User: Which surface does this 69-residue minibinder cover on its target, a sulfotransferase domain-containing protein from Planctomycetota?

Target: MPPAVTIVRNPWEWYVERWCRVRGHPMTCFFGSFSEYLEEVRRGERFPDFRTQTWCLMEWLGANDADDVIRFENLFDEIVRIVLKYARDNVMAVYDACGQGPVERMTAEEIVRYFISQEWHYRPALTPEGEPPGDYKRYYTEENRRWVEEWDEIIIKGFGYTFD

Starting binder: SDDDDSDDTNKVKLKLLLKRFENLTPDDSELQEAVKERVKELVDAGKIKEAVKYAKKAIKKVKKMKFGP

A model of the two together, with the target as the first chain:
């Protein structure tokens, strides 16, 4: 039973990230501005990188029996929790095999946190200009900010996200 | 998955699952109304995780009826 885990995130931030990831990609061939990206999401005709976060989450939840949802805003701690839940024995076996014998009294959580921290390299997507996007709020117009508020109302209200 | 997700997370899951279920069923169907009523009963009893499990089973059953085994 491999876990089905999905990440939920502040929706306004989420669309900027997705736009950065689809730009110039050979499979999507999208080269438009962020506002043009949101126009494509609004049309709902392009698959699947042009769907709302709510659509993606609904499809994920409906497809999976074991469906952990983790918050991007607590991502490190959430990944540690997921690894402890589903892969504790595997991590402990690797730890034991690496000859950590006299390293007394490290808990499974301590070991998992250490391994994750050594490989932790979250890499934000880059803008078309090759830079990190920075503050997501700068990409929105008043109008398309409100589109996202409508599209993802359940996620926004359910997790208390704001456009700050 | 049980007890690992917060009540807030399970409430979001439930709302999304119900929205999906409604998209799969006719608005006036006896099935849609029965499922919505049962979910309300579970929510009113504070059994949010049970409501999530029930909603998933309802979606799975509807998919079997539309697409076969």
């Amino acid at each position: 039973m491999p876990p089905a885990v999905t990440i939920v995130r502040n929706p306004w931030e989420w669309y900027v990230e997705r736009w950065c990831r689809v730009r110039g990609h050979p499979m999507t061939c999208f080269f438009g501005s962020f506002s043009e990206y949101l126009e494509e999401v609004r049309r709902g005709e392009r698959f699947p990188d042009f769907r709302t976060q709510t659509w993606c989450l609904m499809e994920w939840l409906g497809a999976n029996d074991a469906d952990d949802v983790i918050r991007f805003e607590n991502l490190f701690d959430e990944i540690v929790r997921i690894v402890l839940k589903y892969a504790r024995d595997n991590v402990m076996a690797v730890y034991d095999a690496c000859g950590q014998g006299p390293v007394e009294r490290m808990t499974a959580e301590e070991i998992v946190r250490y391994f994750i921290s050594q490989e932790w390299h979250y890499r934000p997507a880059l803008t078309p200009e090759g830079e990190p996007p920075g503050d997501y709020k700068r990409y929105y117009t008043e109008e398309n900010r409100r589109w996202v508020e409508e599209w993802d109302e359940i996620i926004i209200k359910g997790f208390g996200y704001t456009f700050d | 998955s049980d007890d690992d997700d917060s009540d807030d997370t399970n409430k979001v899951k439930l709302k999304l699952l119900l929205k999906r279920f409604e998209n799969l069923t006719p608005d006036d169907s006896e099935l849609q109304e029965a499922v919505k009523e049962r979910v309300k009963e579970l929510v009113d009893a504070g059994k949010i995780k049970e409501a999530v499990k029930y909603a998933k089973k309802a979606i799975k059953k509807v998919k079997k009826m539309k697409f076969g085994p």

Reply: Its first helix covers a hydrophobic patch that includes target Met58, Leu61, Val69, Ile154 and Phe159. Its third helix reaches target Asp65 and Asp67, and its acidic N-terminal loop lies near target Lys85. All structures and outcomes here are computed, with nothing measured.

User: True or false: changing binder Asp8 to Gln and Leu17 to Ala alters binding very little.

Reply: False; predicted binding improves. In the first helix, Asp8 only grazes target Gly158, whereas Gln8 hydrogen-bonds to its backbone and rests on target Phe159. That may outweigh the packing lost between position 17 and target Leu61. Both substitutions carry forward.

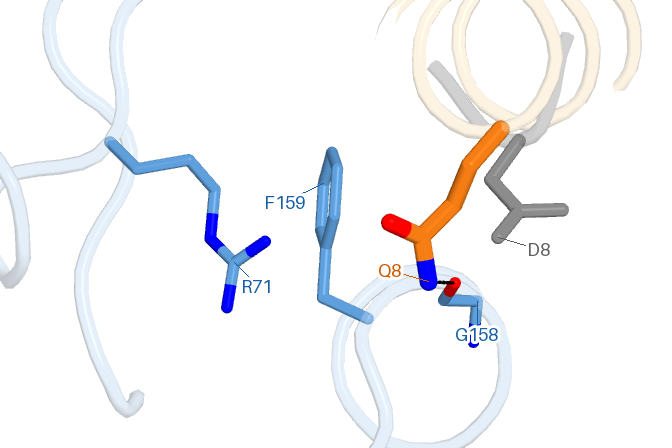
Asp8 to Gln near target Arg71, Gly158 and Phe159, with the old side chain gray, the new orange and target residues blue. Throughout, dashed lines are the polar contacts of just the one model drawn; a bond that most other predictions lack is treated as absent in the text.

User: Are Asp3 to Glu and Asp5 to Glu tolerated without loss of affinity?

Reply: Yes, and predicted affinity even improves. Neither loop aspartate has a steady partner, but the longer glutamates appear to reach the surface. Glu3 forms a salt bridge with target Arg88, a backbone hydrogen bond to target Arg81, and packing against target Leu84 and Lys85. Glu5 hydrogen-bonds to target Val69's backbone despite acidic neighbours. Both are kept.

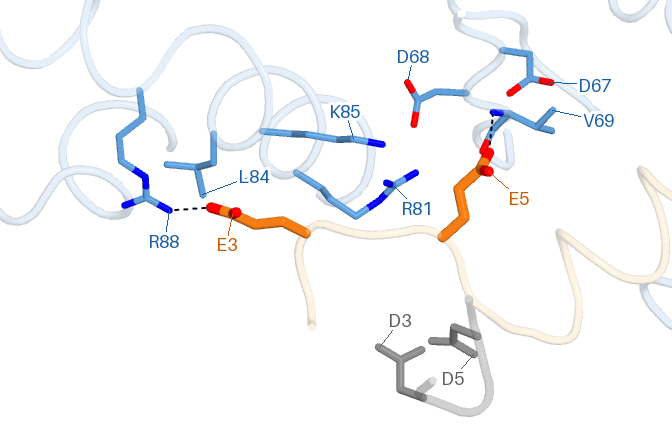
Asp3 to Glu and Asp5 to Glu near target Val69 and Arg88, with the old binder overlaid on the new pose.

User: What happens to binding with Glu3 to Trp and Val12 to Phe?

Reply: It is predicted to deteriorate sharply. Trp3 loses all the glutamate's contacts. In the first helix, Phe12 touches more hydrophobic residues, including target Ile154 and Ile155, but the binder shifts, perhaps to accommodate the ring.

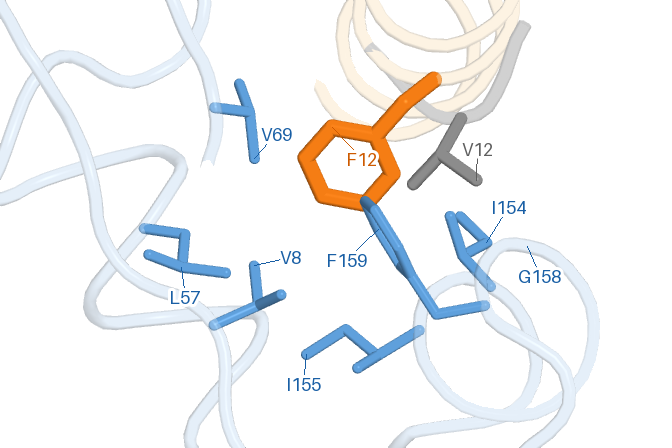
Val12 to Phe near target Val69, Ile154, Ile155 and Phe159.

User: Do Asp2 to Glu and Asn23 to Tyr do anything to binding at all?

Reply: Yes, they greatly weaken modelled binding. The original residues only brush target Arg81 and Met58, respectively, and their replacements find no steady partner. Binder Glu3 also loses its packing and hydrogen bond, though the local contacts do not explain why.

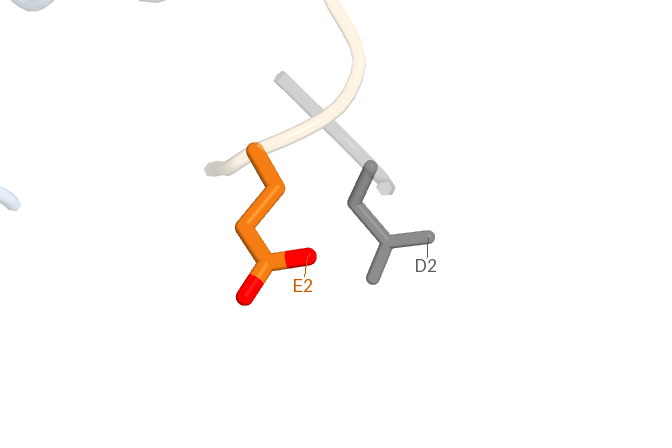
Asp2 to Glu, with the old binder overlaid on the new pose and no target residue close enough to draw.

User: True or false: against the best design so far, Asp4 to Glu with Lys13 to Glu changes binding very little.

Reply: False; computed binding falls steeply. Loop position 4 loses its salt bridge to target Lys85. In the first helix, Glu13 still touches target Leu61 and Val69 but lacks lysine's salt bridge and hydrogen bond to target Asp67. Either loss could matter.

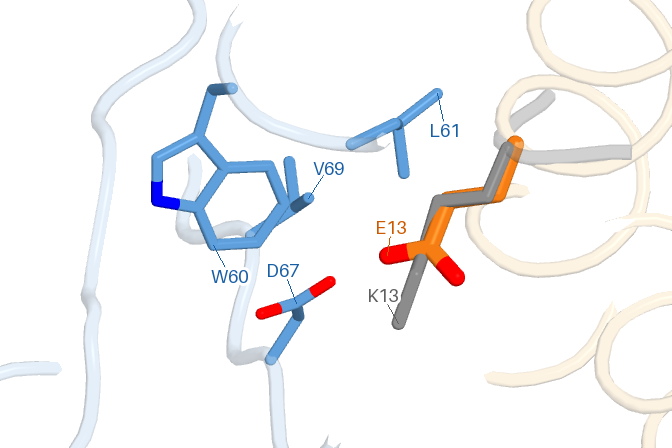
Lys13 to Glu near target Leu61, Asp67 and Val69.

User: Is affinity preserved with Lys13 to Leu and Val52 to Asn?

Reply: No, much of the predicted affinity is lost. Leu13 keeps the hydrophobic contacts but cannot bond to target Asp67, suggesting that packing alone is insufficient here. However, the third helix also loses Val52's faint contact with that aspartate, and binder Glu3 loosens.

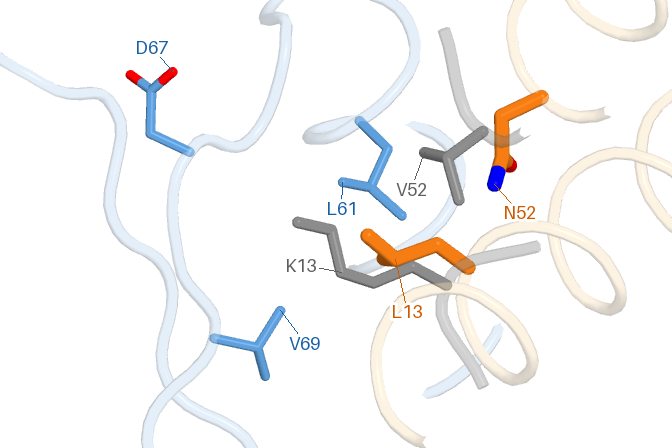
Lys13 to Leu and Val52 to Asn near target Leu61, Asp67 and Val69.

User: What happens when the binder carries Arg20 to Tyr and Asn23 to Gln?

Reply: Binding is expected to improve. In the first helix, Tyr20 gives up arginine's salt bridge to target Glu59 and lies against both that residue and target Met58. A broad ring may suit this surface, although Gln23, still only skimming Met58, could contribute. This variant becomes the best design so far.

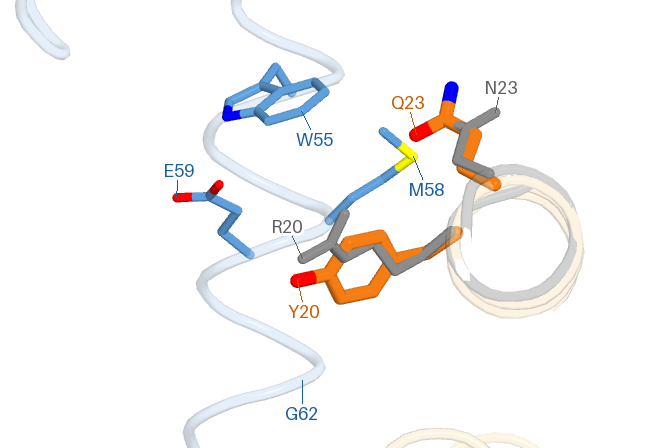
Arg20 to Tyr and Asn23 to Gln near target Met58 and Glu59.

User: Do Gln8 to Thr and Lys19 to Arg affect binding at all?

Reply: Not really; the prediction is neutral, so neither is kept. Thr8 retains contact with target Phe159 but loses the hydrogen bond. In the first helix, Arg19 lies against target Met58 and Ile154 as lysine does, plausibly because both have long aliphatic stems.

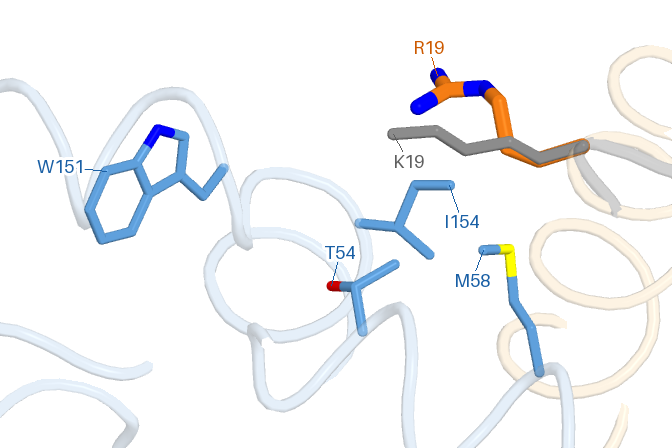
Lys19 to Arg near target Met58, Trp151 and Ile154.

User: True or false: Tyr20 to Phe with Lys60 to Glu changes binding very little.

Reply: True, as modelled. Phe20 preserves the packing against target Met58 and Glu59, so the hydroxyl seems dispensable. In the third helix, Glu60 loses the salt bridge to target Asp65 without evident net cost. Neither is adopted.

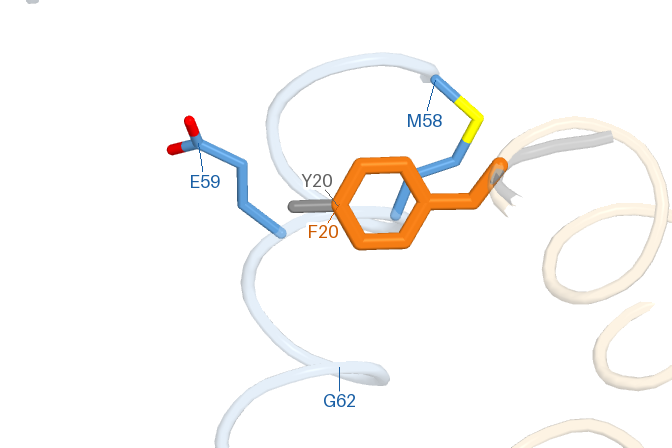
Tyr20 to Phe near target Met58, Glu59 and Gly62.

User: Are Asp2 to Pro and Lys13 to Glu tolerated?

Reply: No, predicted affinity drops heavily. Glu13 puts a negative charge beside target Asp67, probably turning attraction into repulsion. Pro2 loses a glancing contact with target Arg81, and binder Glu3 loosens, so the loop may share the blame.

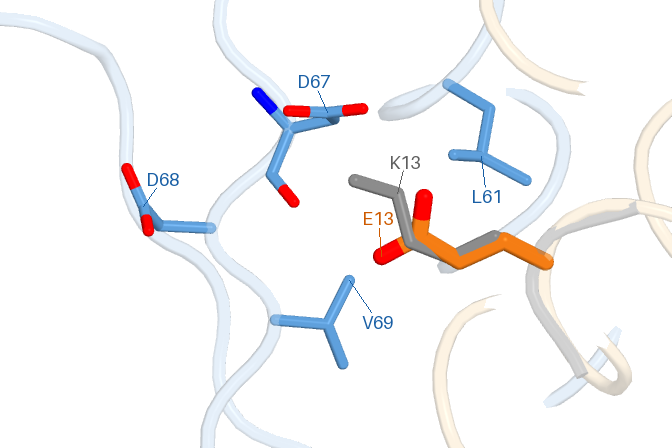
Lys13 to Glu near target Leu61, Asp67, Asp68 and Val69.

User: How does binding respond to Ala17 to Glu and Lys60 to Arg?

Reply: It is predicted to deteriorate. Arg60 preserves the salt bridge to target Asp65. Glu17 packs more fully against target Leu61 than alanine does, but brings another acid near target Asp67, which may cost more than the packing gains.

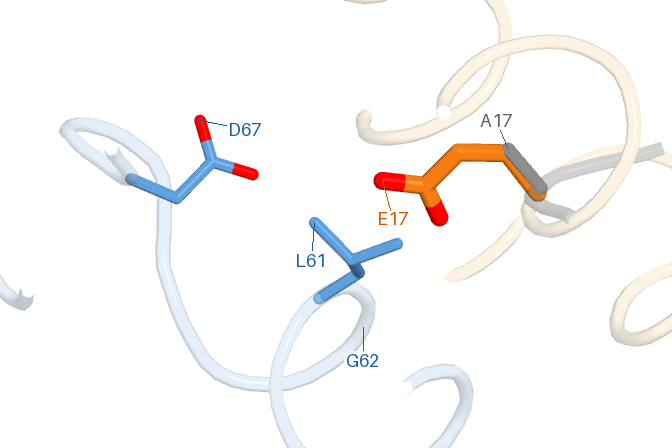
Ala17 to Glu near target Leu61, Gly62 and Asp67.

User: Do Gln8 to Glu and Lys63 to Ile make any difference?

Reply: Not really; computed binding stays level. Glu8 trades the hydrogen bond to target Gly158 for a salt bridge to target Arg71, apparently an even exchange. In the third helix, Ile63 loses only a marginal contact with target Gly62. Neither carries forward.

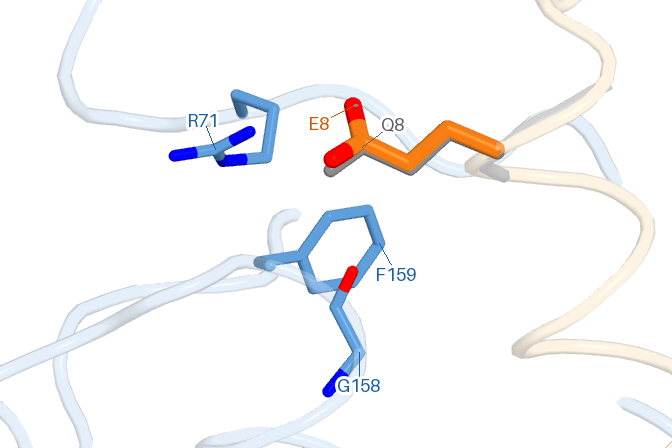
Gln8 to Glu near target Arg71, Gly158 and Phe159.

User: True or false: Gln8 to Tyr with Val12 to Phe leaves binding much the same.

Reply: False; predicted binding is far worse. Tyr8 keeps glutamine's contacts and Phe12 reaches more of the hydrophobic patch, yet binder Glu3 loses its packing and hydrogen bond. Both Phe12 variants fare badly, suggesting excess bulk, though neither isolates that substitution.

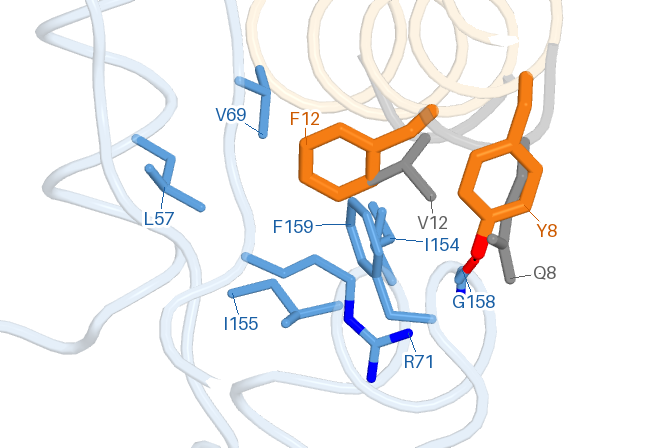
Gln8 to Tyr and Val12 to Phe near target Ile154, Gly158 and Phe159.

User: Can the binder take Glu3 to Ala and Lys56 to His without losing affinity?

Reply: No, the modelled loss is large. Ala3 gives up the loop's hold around target Arg88. In the third helix, Lys56 pairs with target Asp67 and hydrogen-bonds to the backbones of target Leu61 and Asn64, whereas the shorter, mostly neutral histidine scarcely reaches Leu61. Binder Lys13 loses its salt bridge too.

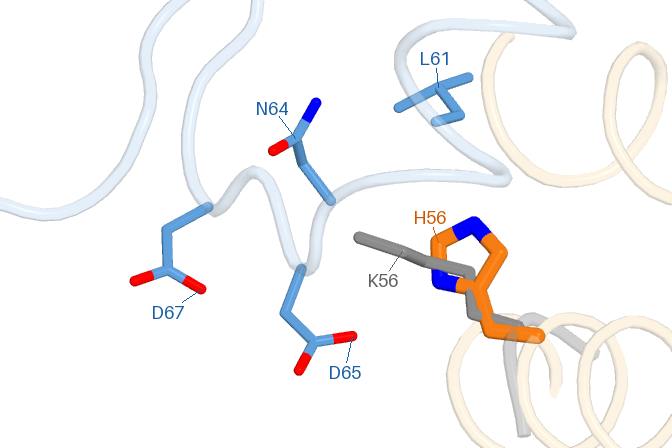
Lys56 to His near target Leu61, Asn64 and Asp67.

User: What happens with Glu5 to Leu and Lys56 to Met?

Reply: Binding is expected to deteriorate greatly. Leu5 loses the hydrogen bond to target Val69 and finds no steady partner. Met56 still rests on target Leu61, but has no charged amino group to make lysine's polar contacts.

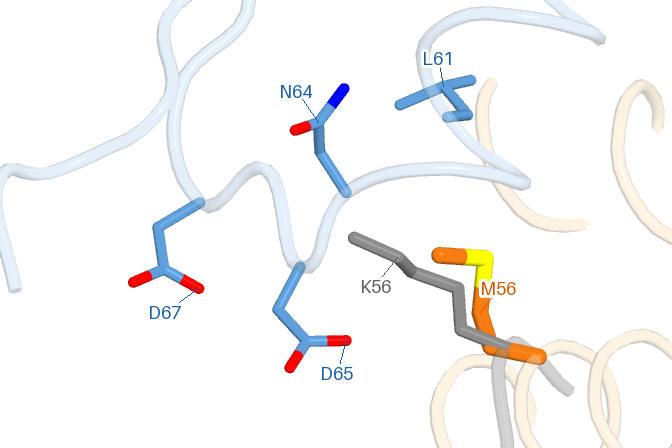
Lys56 to Met near target Leu61, Asn64 and Asp67.

User: Do Gln8 to Gly and Lys56 to Leu do anything to binding?

Reply: Yes, they weaken it in the prediction. Gly8 loses contact with target Gly158 and Phe159, while Leu56 keeps lysine's packing without its polar bonds. New contacts, including a salt bridge from binder Lys63 to target Glu59, may cushion the loss.

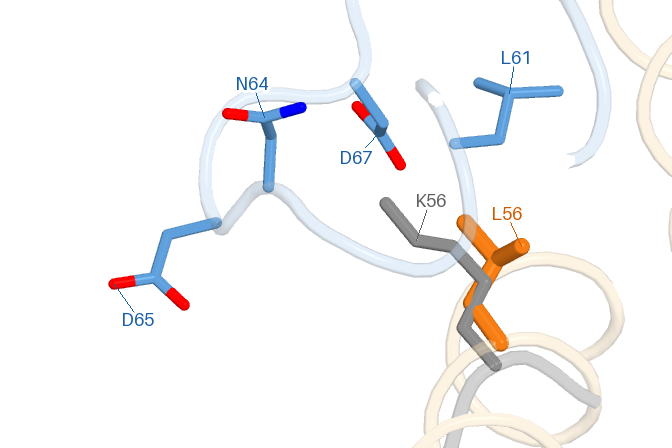
Lys56 to Leu near target Leu61, Asn64 and Asp67.

User: True or false: Gln8 to Glu with Gln23 to Asn changes binding very little.

Reply: True, according to the prediction, and neither is kept. Glu8 again swaps its hydrogen bond for a salt bridge to target Arg71 while staying against target Phe159. Asn23 only grazes target Trp55 and Met58.

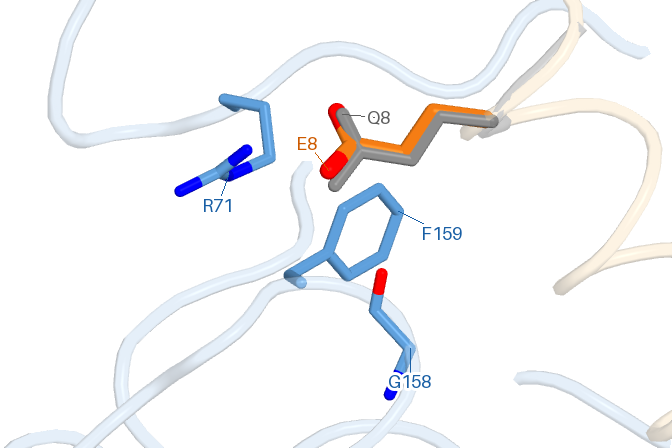
Gln8 to Glu beside target Arg71, Gly158 and Phe159.

User: Which design is best overall, and what does this target want?

Reply: The best carries Glu3, Glu5, Gln8, Ala17, Tyr20 and Gln23. Its predicted binding is far better than the starting design's, and its interface is modelled with confidence.

Final binder: SDEDESDQTNKVKLKLALKYFEQLTPDDSELQEAVKERVKELVDAGKIKEAVKYAKKAIKKVKKMKFGP

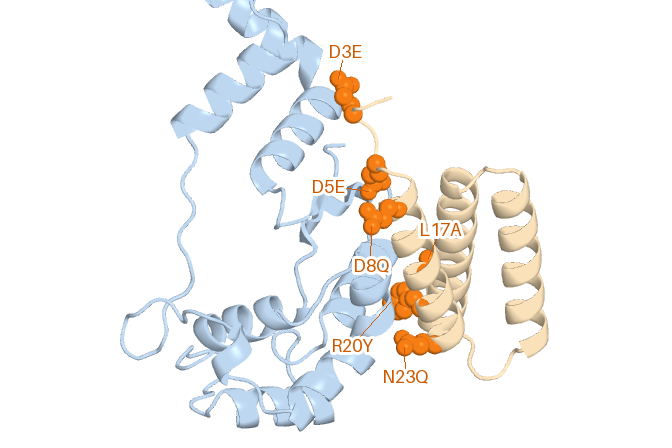
The final complex, with the target pale blue, the binder pale orange and side chains that differ from the start as orange spheres.

The predictions favor a first helix that covers the hydrophobic patch with a compact Val12, Leu16 and the stems of Lys15 and Lys19. An aromatic ring, Tyr or Phe, suits binder position 20 against target Met58 and Glu59. Binder position 8 accepts Gln, Glu or Thr, all touching target Phe159.

Around that patch, they favor lysines at binder positions 13 and 56, which combine packing, hydrogen bonds to the target backbone and salt bridges to target Asp67. In the binder's loop, they favor Glu3 reaching target Arg88, Asp4 pairing with target Lys85, and Glu5 bonding to target Val69. Glu3 loses contacts in every variant predicted to be far worse, even when the substitutions lie elsewhere.

Because the substitutions come in pairs, individual roles remain inferences. The predictions nonetheless argue against replacing Lys13 or Lys56, placing acids at binder positions 13 or 17, putting a bulky ring at position 12, or disturbing the loop's hold on the target.